Interviewer: The target is the ribosomal silencing factor RsfS from Synergistales, with this sequence: MRTSKSADFSKIVDILSDRHGGKIAVISLAGQSTIADHFVLVTAKSDIHMRTLKDYVTDYLEEQEISYSVEGENSRLWILIDAKDVVVNIFSRKGREFYRLESIWADAPIEYFGGEESEEGADI

The starting nanobody, numbered sequentially along its chain, is: QVQLQESGGGLVQAGSSLRLACAATGSISGIILMGWYRQAPGKQRGMVAIIYSDGSTDYADSVKGRFTISRDNAKNTVYLQMNSLKPEDTATYYCHALQLVREDGRLYFANYWGQGTQVTVSS

In silico complex, binder last:
């Protein structure tokens, strides 16, 4: 039996956290939508940081031989990495506030990682 | 698929009010935001107002304080209350929705537009 590789959203959260992504959240979509199992959200500090986070995530997916595609790669607001079961959404601060993806599925469980933005360099 | 149906346009005198409605039907799960855009002859379509899933709003500078966007979740309908109308507000008004969609295994952003409703403000 051959199974498709699925991205490990916990590893993706670790990658994003290690690279200083802010306001990391995972939305669990089972029972709410069939578009994916998990949506990972992260807020970047700058345009360059958005691309850096994107590159680290796509490097991980390539190392794991997981298929993906990228939407909005040149966007300054929202980059989406579609790894099928897991979708990673990289926002600028303005994009996070503008699109408000947390609100789309009212009953979906959301887990936050890394706590609030405590601004301390010590958390990094 | 999402279908958007506008209503409420018309011909009014400057200073009057109108209320536009946009009913959304079909597969509406995954809609990120809805809004109103307008286009006058010879001009590009421009944003007027946006409403998000959490109820927050954003407006073009030219309509702030005069127009109010709102939503009735029970009816899946978005409204634009247009007060103190000016001749410069004359345009076709289009309802817009942005949806995150998976089709043929691909995830993408879909934009939906209504057919438009004419608002004409005479001096």

Designer: All structures and effects here are computed, not measured in experiments.

Interviewer: The first mutant is Y52L. The binder's Y52, in CDR2, rests against the target's F98 and R100. Does the mutant hold on more tightly?

Designer: Seemingly not; its predicted grip loosens. No reliable bound structure emerges, but leucine plausibly covers this patch less well than tyrosine's flat ring.

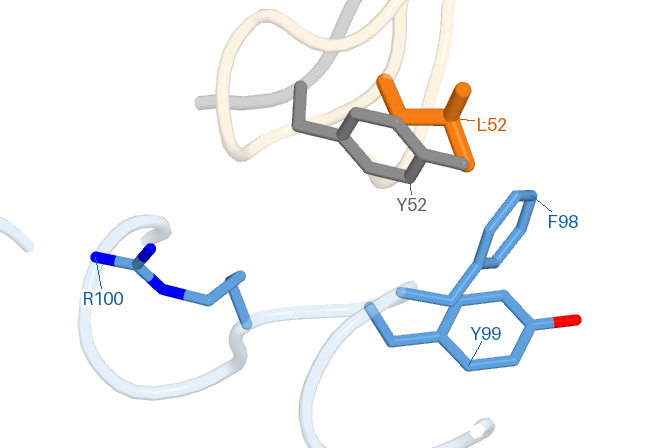
Y52L beside the target's F98, Y99 and R100, with the old side chain gray, the new one orange and target residues blue. These views use one predicted model apiece and draw its polar contacts as dashes; a bond that most other predictions lack is treated as absent in the text.

Interviewer: D54, also in CDR2, only grazes the target's S103. Would D54W leave binding unaffected?

Designer: No, predicted binding drops sharply, and the complex cannot be modelled with confidence. There may be no room for tryptophan, though so slight an original contact explains little.

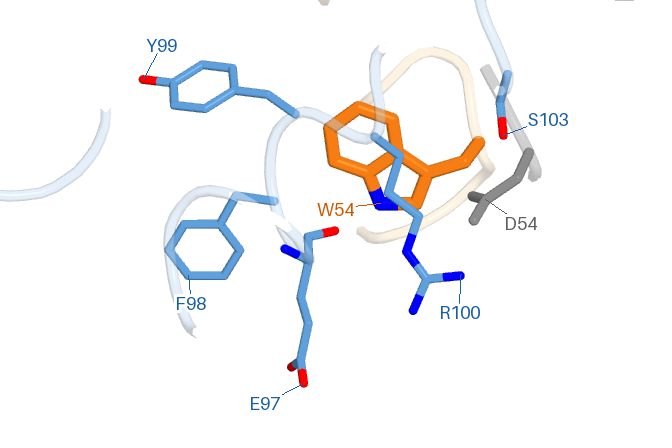
D54W with the target's E97, F98, Y99, R100 and S103.

Interviewer: G30, in CDR1, has no consistent contact with the target. Would G30S make the binder better?

Designer: Probably not; it looks unchanged. Serine brushes the target's I35, I104 and W105, apparently too lightly to matter.

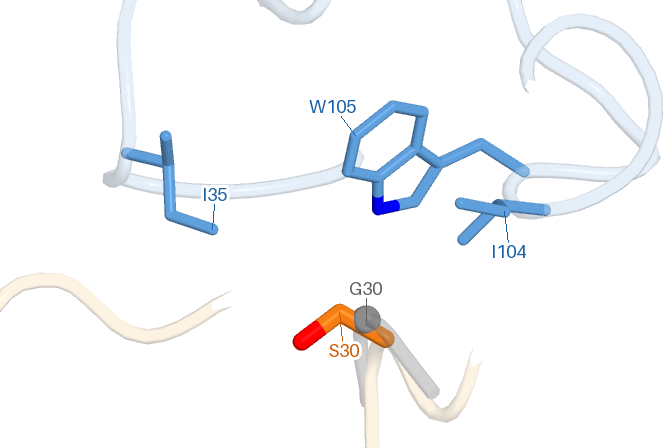
G30S near the target's I35, I104 and W105.

Interviewer: Back at the tyrosine lying against the target's F98 and R100, how would Y52F change the interaction?

Designer: It is predicted to weaken it greatly, leaving no trustworthy pose. Phenylalanine keeps the ring and lacks only the hydroxyl, so that group seems important.

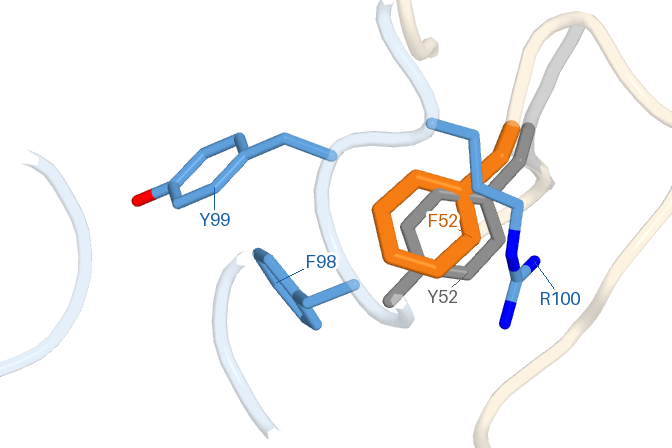
Y52F laid onto the earlier design's pose, with the target's F98, Y99 and R100.

Interviewer: Does G30N, replacing that glycine without steady contacts, give a tighter hold?

Designer: Seemingly yes, in the prediction. Asparagine forms a hydrogen bond with the target's W105, probably because its amide reaches farther than serine's hydroxyl. This mutant becomes the reference, the design that further substitutions build on and are compared with.

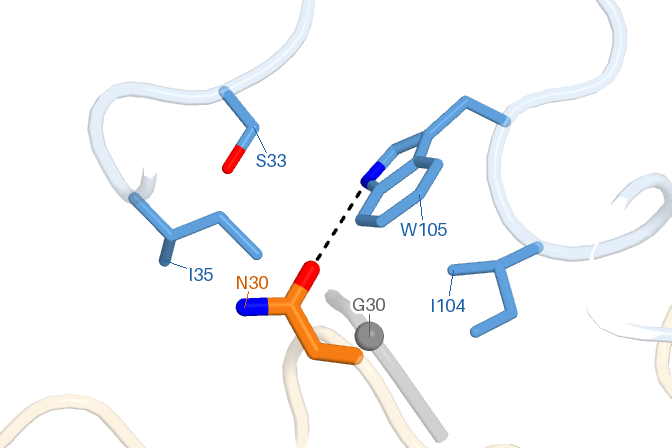
G30N with the target's S33, I35, I104 and W105.

Interviewer: L98, in CDR3, leans on the target's Y99. Is it true that L98V would leave binding unaffected?

Designer: No, predicted binding rises, and L98V joins G30N in the reference. Valine touches the same Y99, so the contacts don't explain the gain. The shorter side chain may simply fit more comfortably.

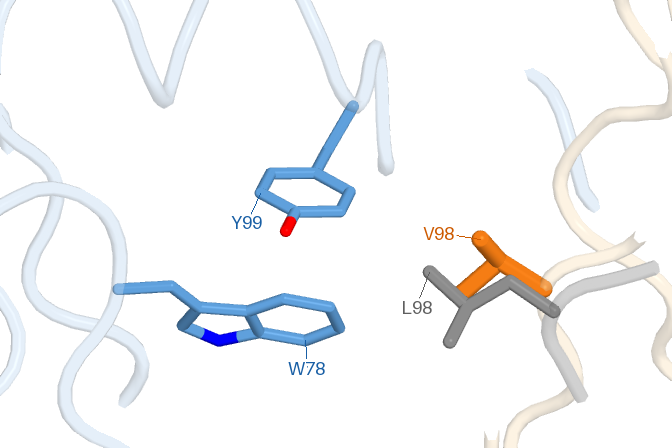
L98V with the target's W78 and Y99.

Interviewer: L33, in CDR1, sits against the target's F98 and Y99. Would L33N improve the binder?

Designer: Probably not; it looks worse. Asparagine still touches F98 and hydrogen-bonds to its backbone, but loses Y99. The binder's S53 gains a hydrogen bond to the target's S103, while its Y52 loses one that it makes to the F98 backbone in the reference. Its I32 also shifts from the target's W78 to Y99. The new bonds apparently cannot repay the disturbed packing on this aromatic patch.

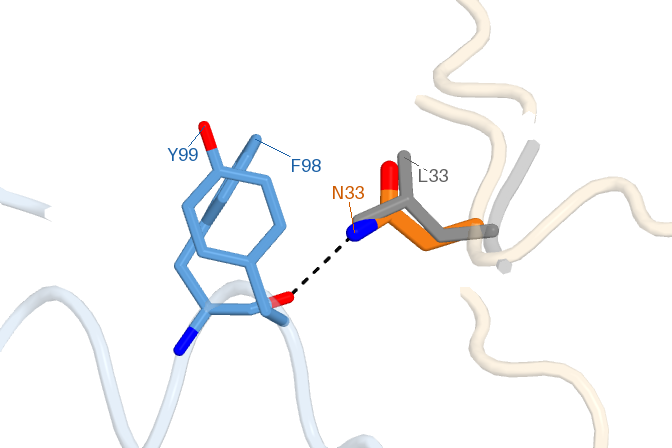
L33N against the target's F98 and Y99.

Interviewer: L107, in CDR3, nestles among the target's I35, F39, L80 and V87, and makes a backbone hydrogen bond to D82. What would L107R do to the interaction?

Designer: It would weaken it severely, according to the prediction, and no dependable pose remains. The likely cause is forcing a long, charged side chain into a hydrophobic pocket.

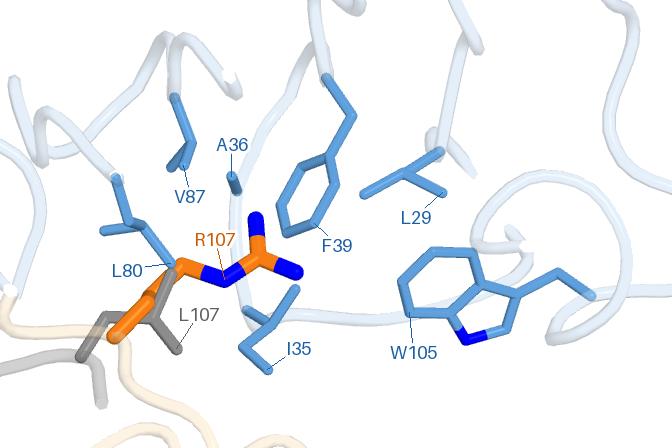
L107R laid onto the earlier design's pose, among the target's L29, I35, A36, F39, L80, V87 and W105.

Interviewer: Nearby, the binder's F109 lies against the target's W78. Does the F109Y mutant hold on more tightly?

Designer: Seemingly yes, by a large predicted margin. Tyrosine keeps W78, also touches the target's E71 and L80, and hydrogen-bonds to the W78 backbone. The added hydroxyl probably anchors the ring, outweighing the loss of a salt bridge between the binder's R106 and E71. The reference now carries G30N, L98V and F109Y.

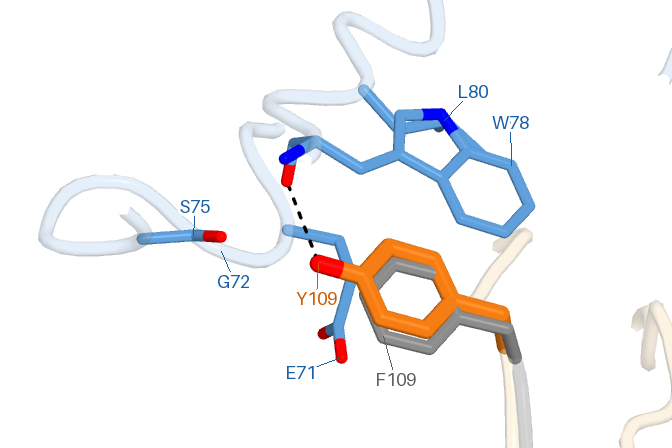
F109Y with the target's E71, G72, S75, W78 and L80.

Interviewer: R102, in CDR3, hydrogen-bonds to the backbone of the target's I35 and forms a salt bridge with D82, close to the positive K84. Would R102K leave binding unaffected?

Designer: Yes, predicted binding is essentially unaffected. Lysine keeps the hydrogen bond and rests against I35, with neither the salt bridge nor the close approach to K84. Perhaps that attraction and repulsion roughly cancelled. Elsewhere, the binder's R106 regains the target's E71 and its L107 loses L80. The reference keeps arginine.

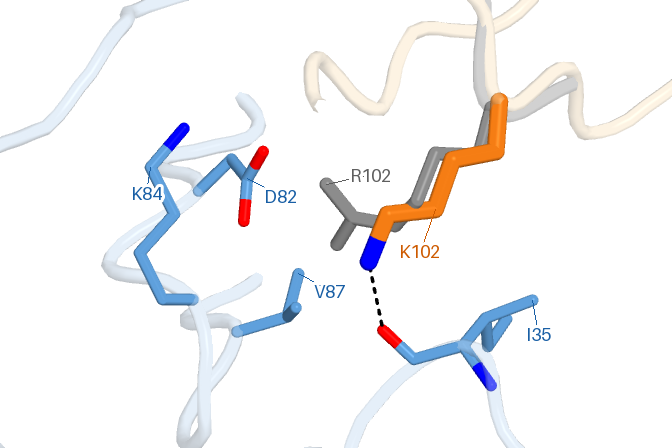
R102K with the target's I35, D82, K84 and V87.

Interviewer: Y108, in CDR3, touches the target's E71. Would Y108M make the binder better?

Designer: Probably not; it looks much the same, so tyrosine stays. Methionine also lies against E71, suggesting this contact doesn't need a ring.

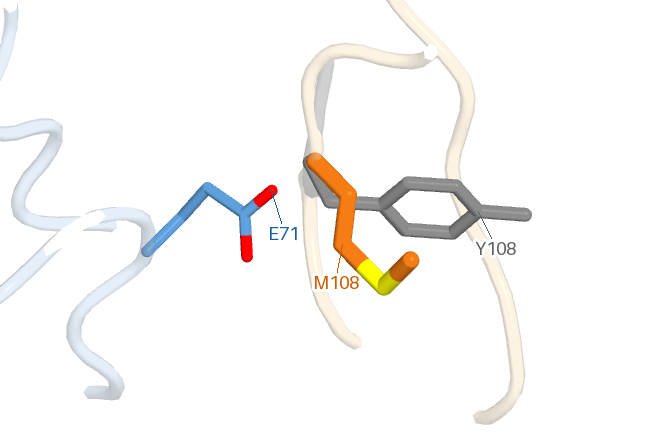
Y108M beside the target's E71.

Interviewer: S56, in CDR2, hydrogen-bonds to the target's R100. How would S56A change the interaction?

Designer: It likely wouldn't change it, and serine stays. Alanine loses the bond and only skims R100, while the binder's R106 pairs with the target's E71 again. Either the hydrogen bond is worth little or the salt bridge makes up for it.

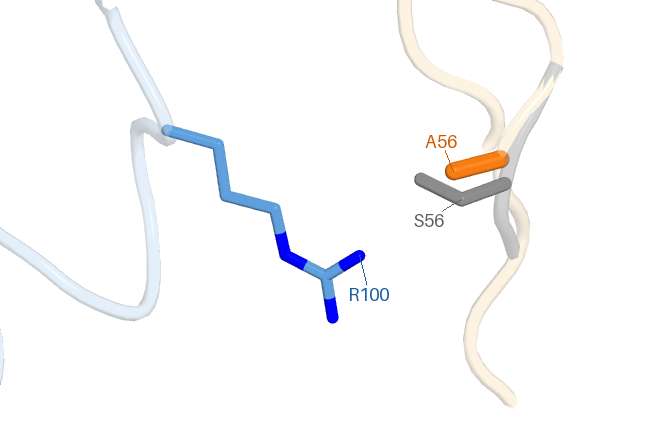
S56A beside the target's R100.

Interviewer: In the current reference, Y52 touches the target's F98, Y99 and R100 and hydrogen-bonds to the F98 backbone. Does Y52W tighten the hold?

Designer: Seemingly not; the predicted grip loosens drastically, with no convincing bound arrangement. Since leucine and phenylalanine also fall short, the site appears to need tyrosine's particular combination of ring size and hydroxyl.

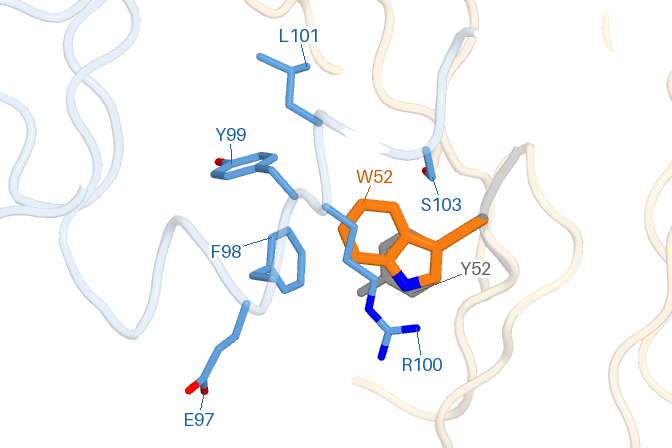
Y52W laid onto the earlier design's pose, with the target's E97, F98, Y99, R100, L101 and S103.

Interviewer: Returning to Y108, against the target's E71, is it true that Y108D would leave binding unaffected?

Designer: No, predicted binding drops. Aspartate still touches E71 but puts one negative charge beside another, and the return of the binder's R106 salt bridge to E71 doesn't rescue it. With neutral methionine tolerated, repulsion is the likely problem.

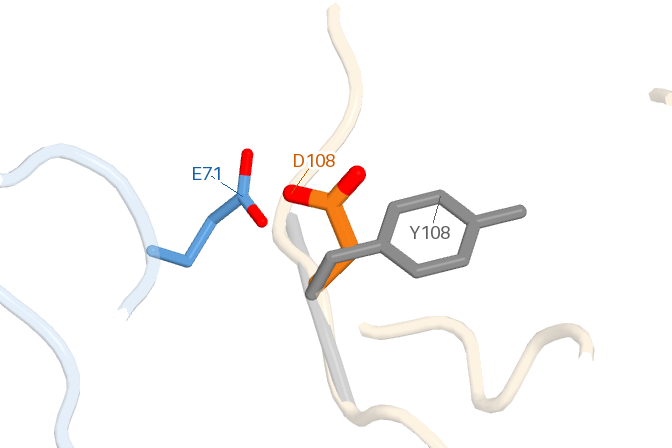
Y108D beside the target's E71.

Interviewer: Would R102L, replacing the arginine that bonds to the target's I35 and D82 near K84, improve the binder?

Designer: Probably not; it looks unchanged. Leucine gives up the polar contacts and hardly reaches I35, and the binder's L107 loses the target's L80. As with lysine, arginine's interactions seem to bring little net benefit.

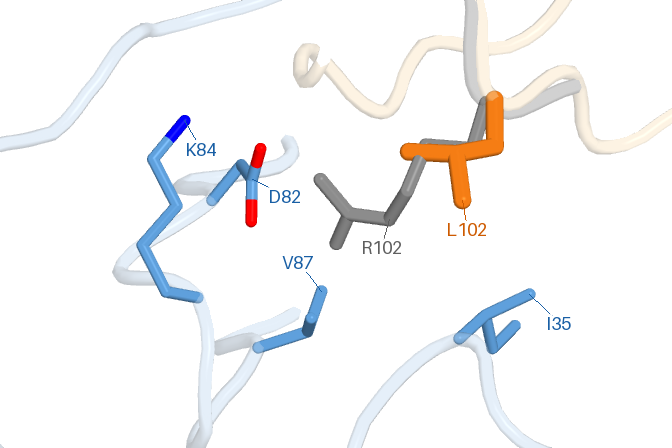
R102L with the target's I35, D82, K84 and V87.

Interviewer: Which design comes out best overall?

Designer: The one carrying G30N, L98V and F109Y, which is predicted to bind far better than the start, with a confidently modelled interface. Its sequence is: QVQLQESGGGLVQAGSSLRLACAATGSISNIILMGWYRQAPGKQRGMVAIIYSDGSTDYADSVKGRFTISRDNAKNTVYLQMNSLKPEDTATYYCHAVQLVREDGRLYYANYWGQGTQVTVSS

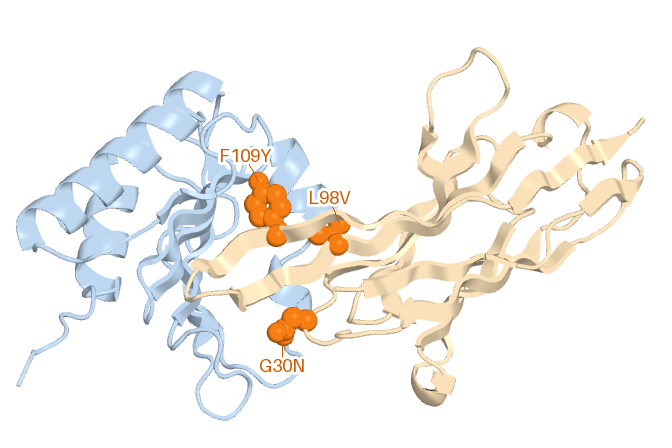
The whole final complex, target pale blue and binder pale orange, with side chains that differ from the start as orange spheres.

Interviewer: What does this target want from a binder?

Designer: The predictions favor hydrophobic packing secured by well-placed hydrogen bonds. On the binder, that means leucine at 107 in the target's pocket around I35, F39, L80 and V87, with leucine at 33 and valine at 98 against its F98 and Y99 patch. They favor tyrosine over phenylalanine at both 52 and 109, where it bonds to the backbone of the target's F98 and W78 respectively, and asparagine at 30 to reach the target's W105.

Binder positions 56 and 102 look more forgiving, and 108 accepts methionine. The predictions argue against charge in the pocket at 107, a polar replacement at 33, tryptophan at 52 or 54, and an acidic side chain at 108 beside the target's E71.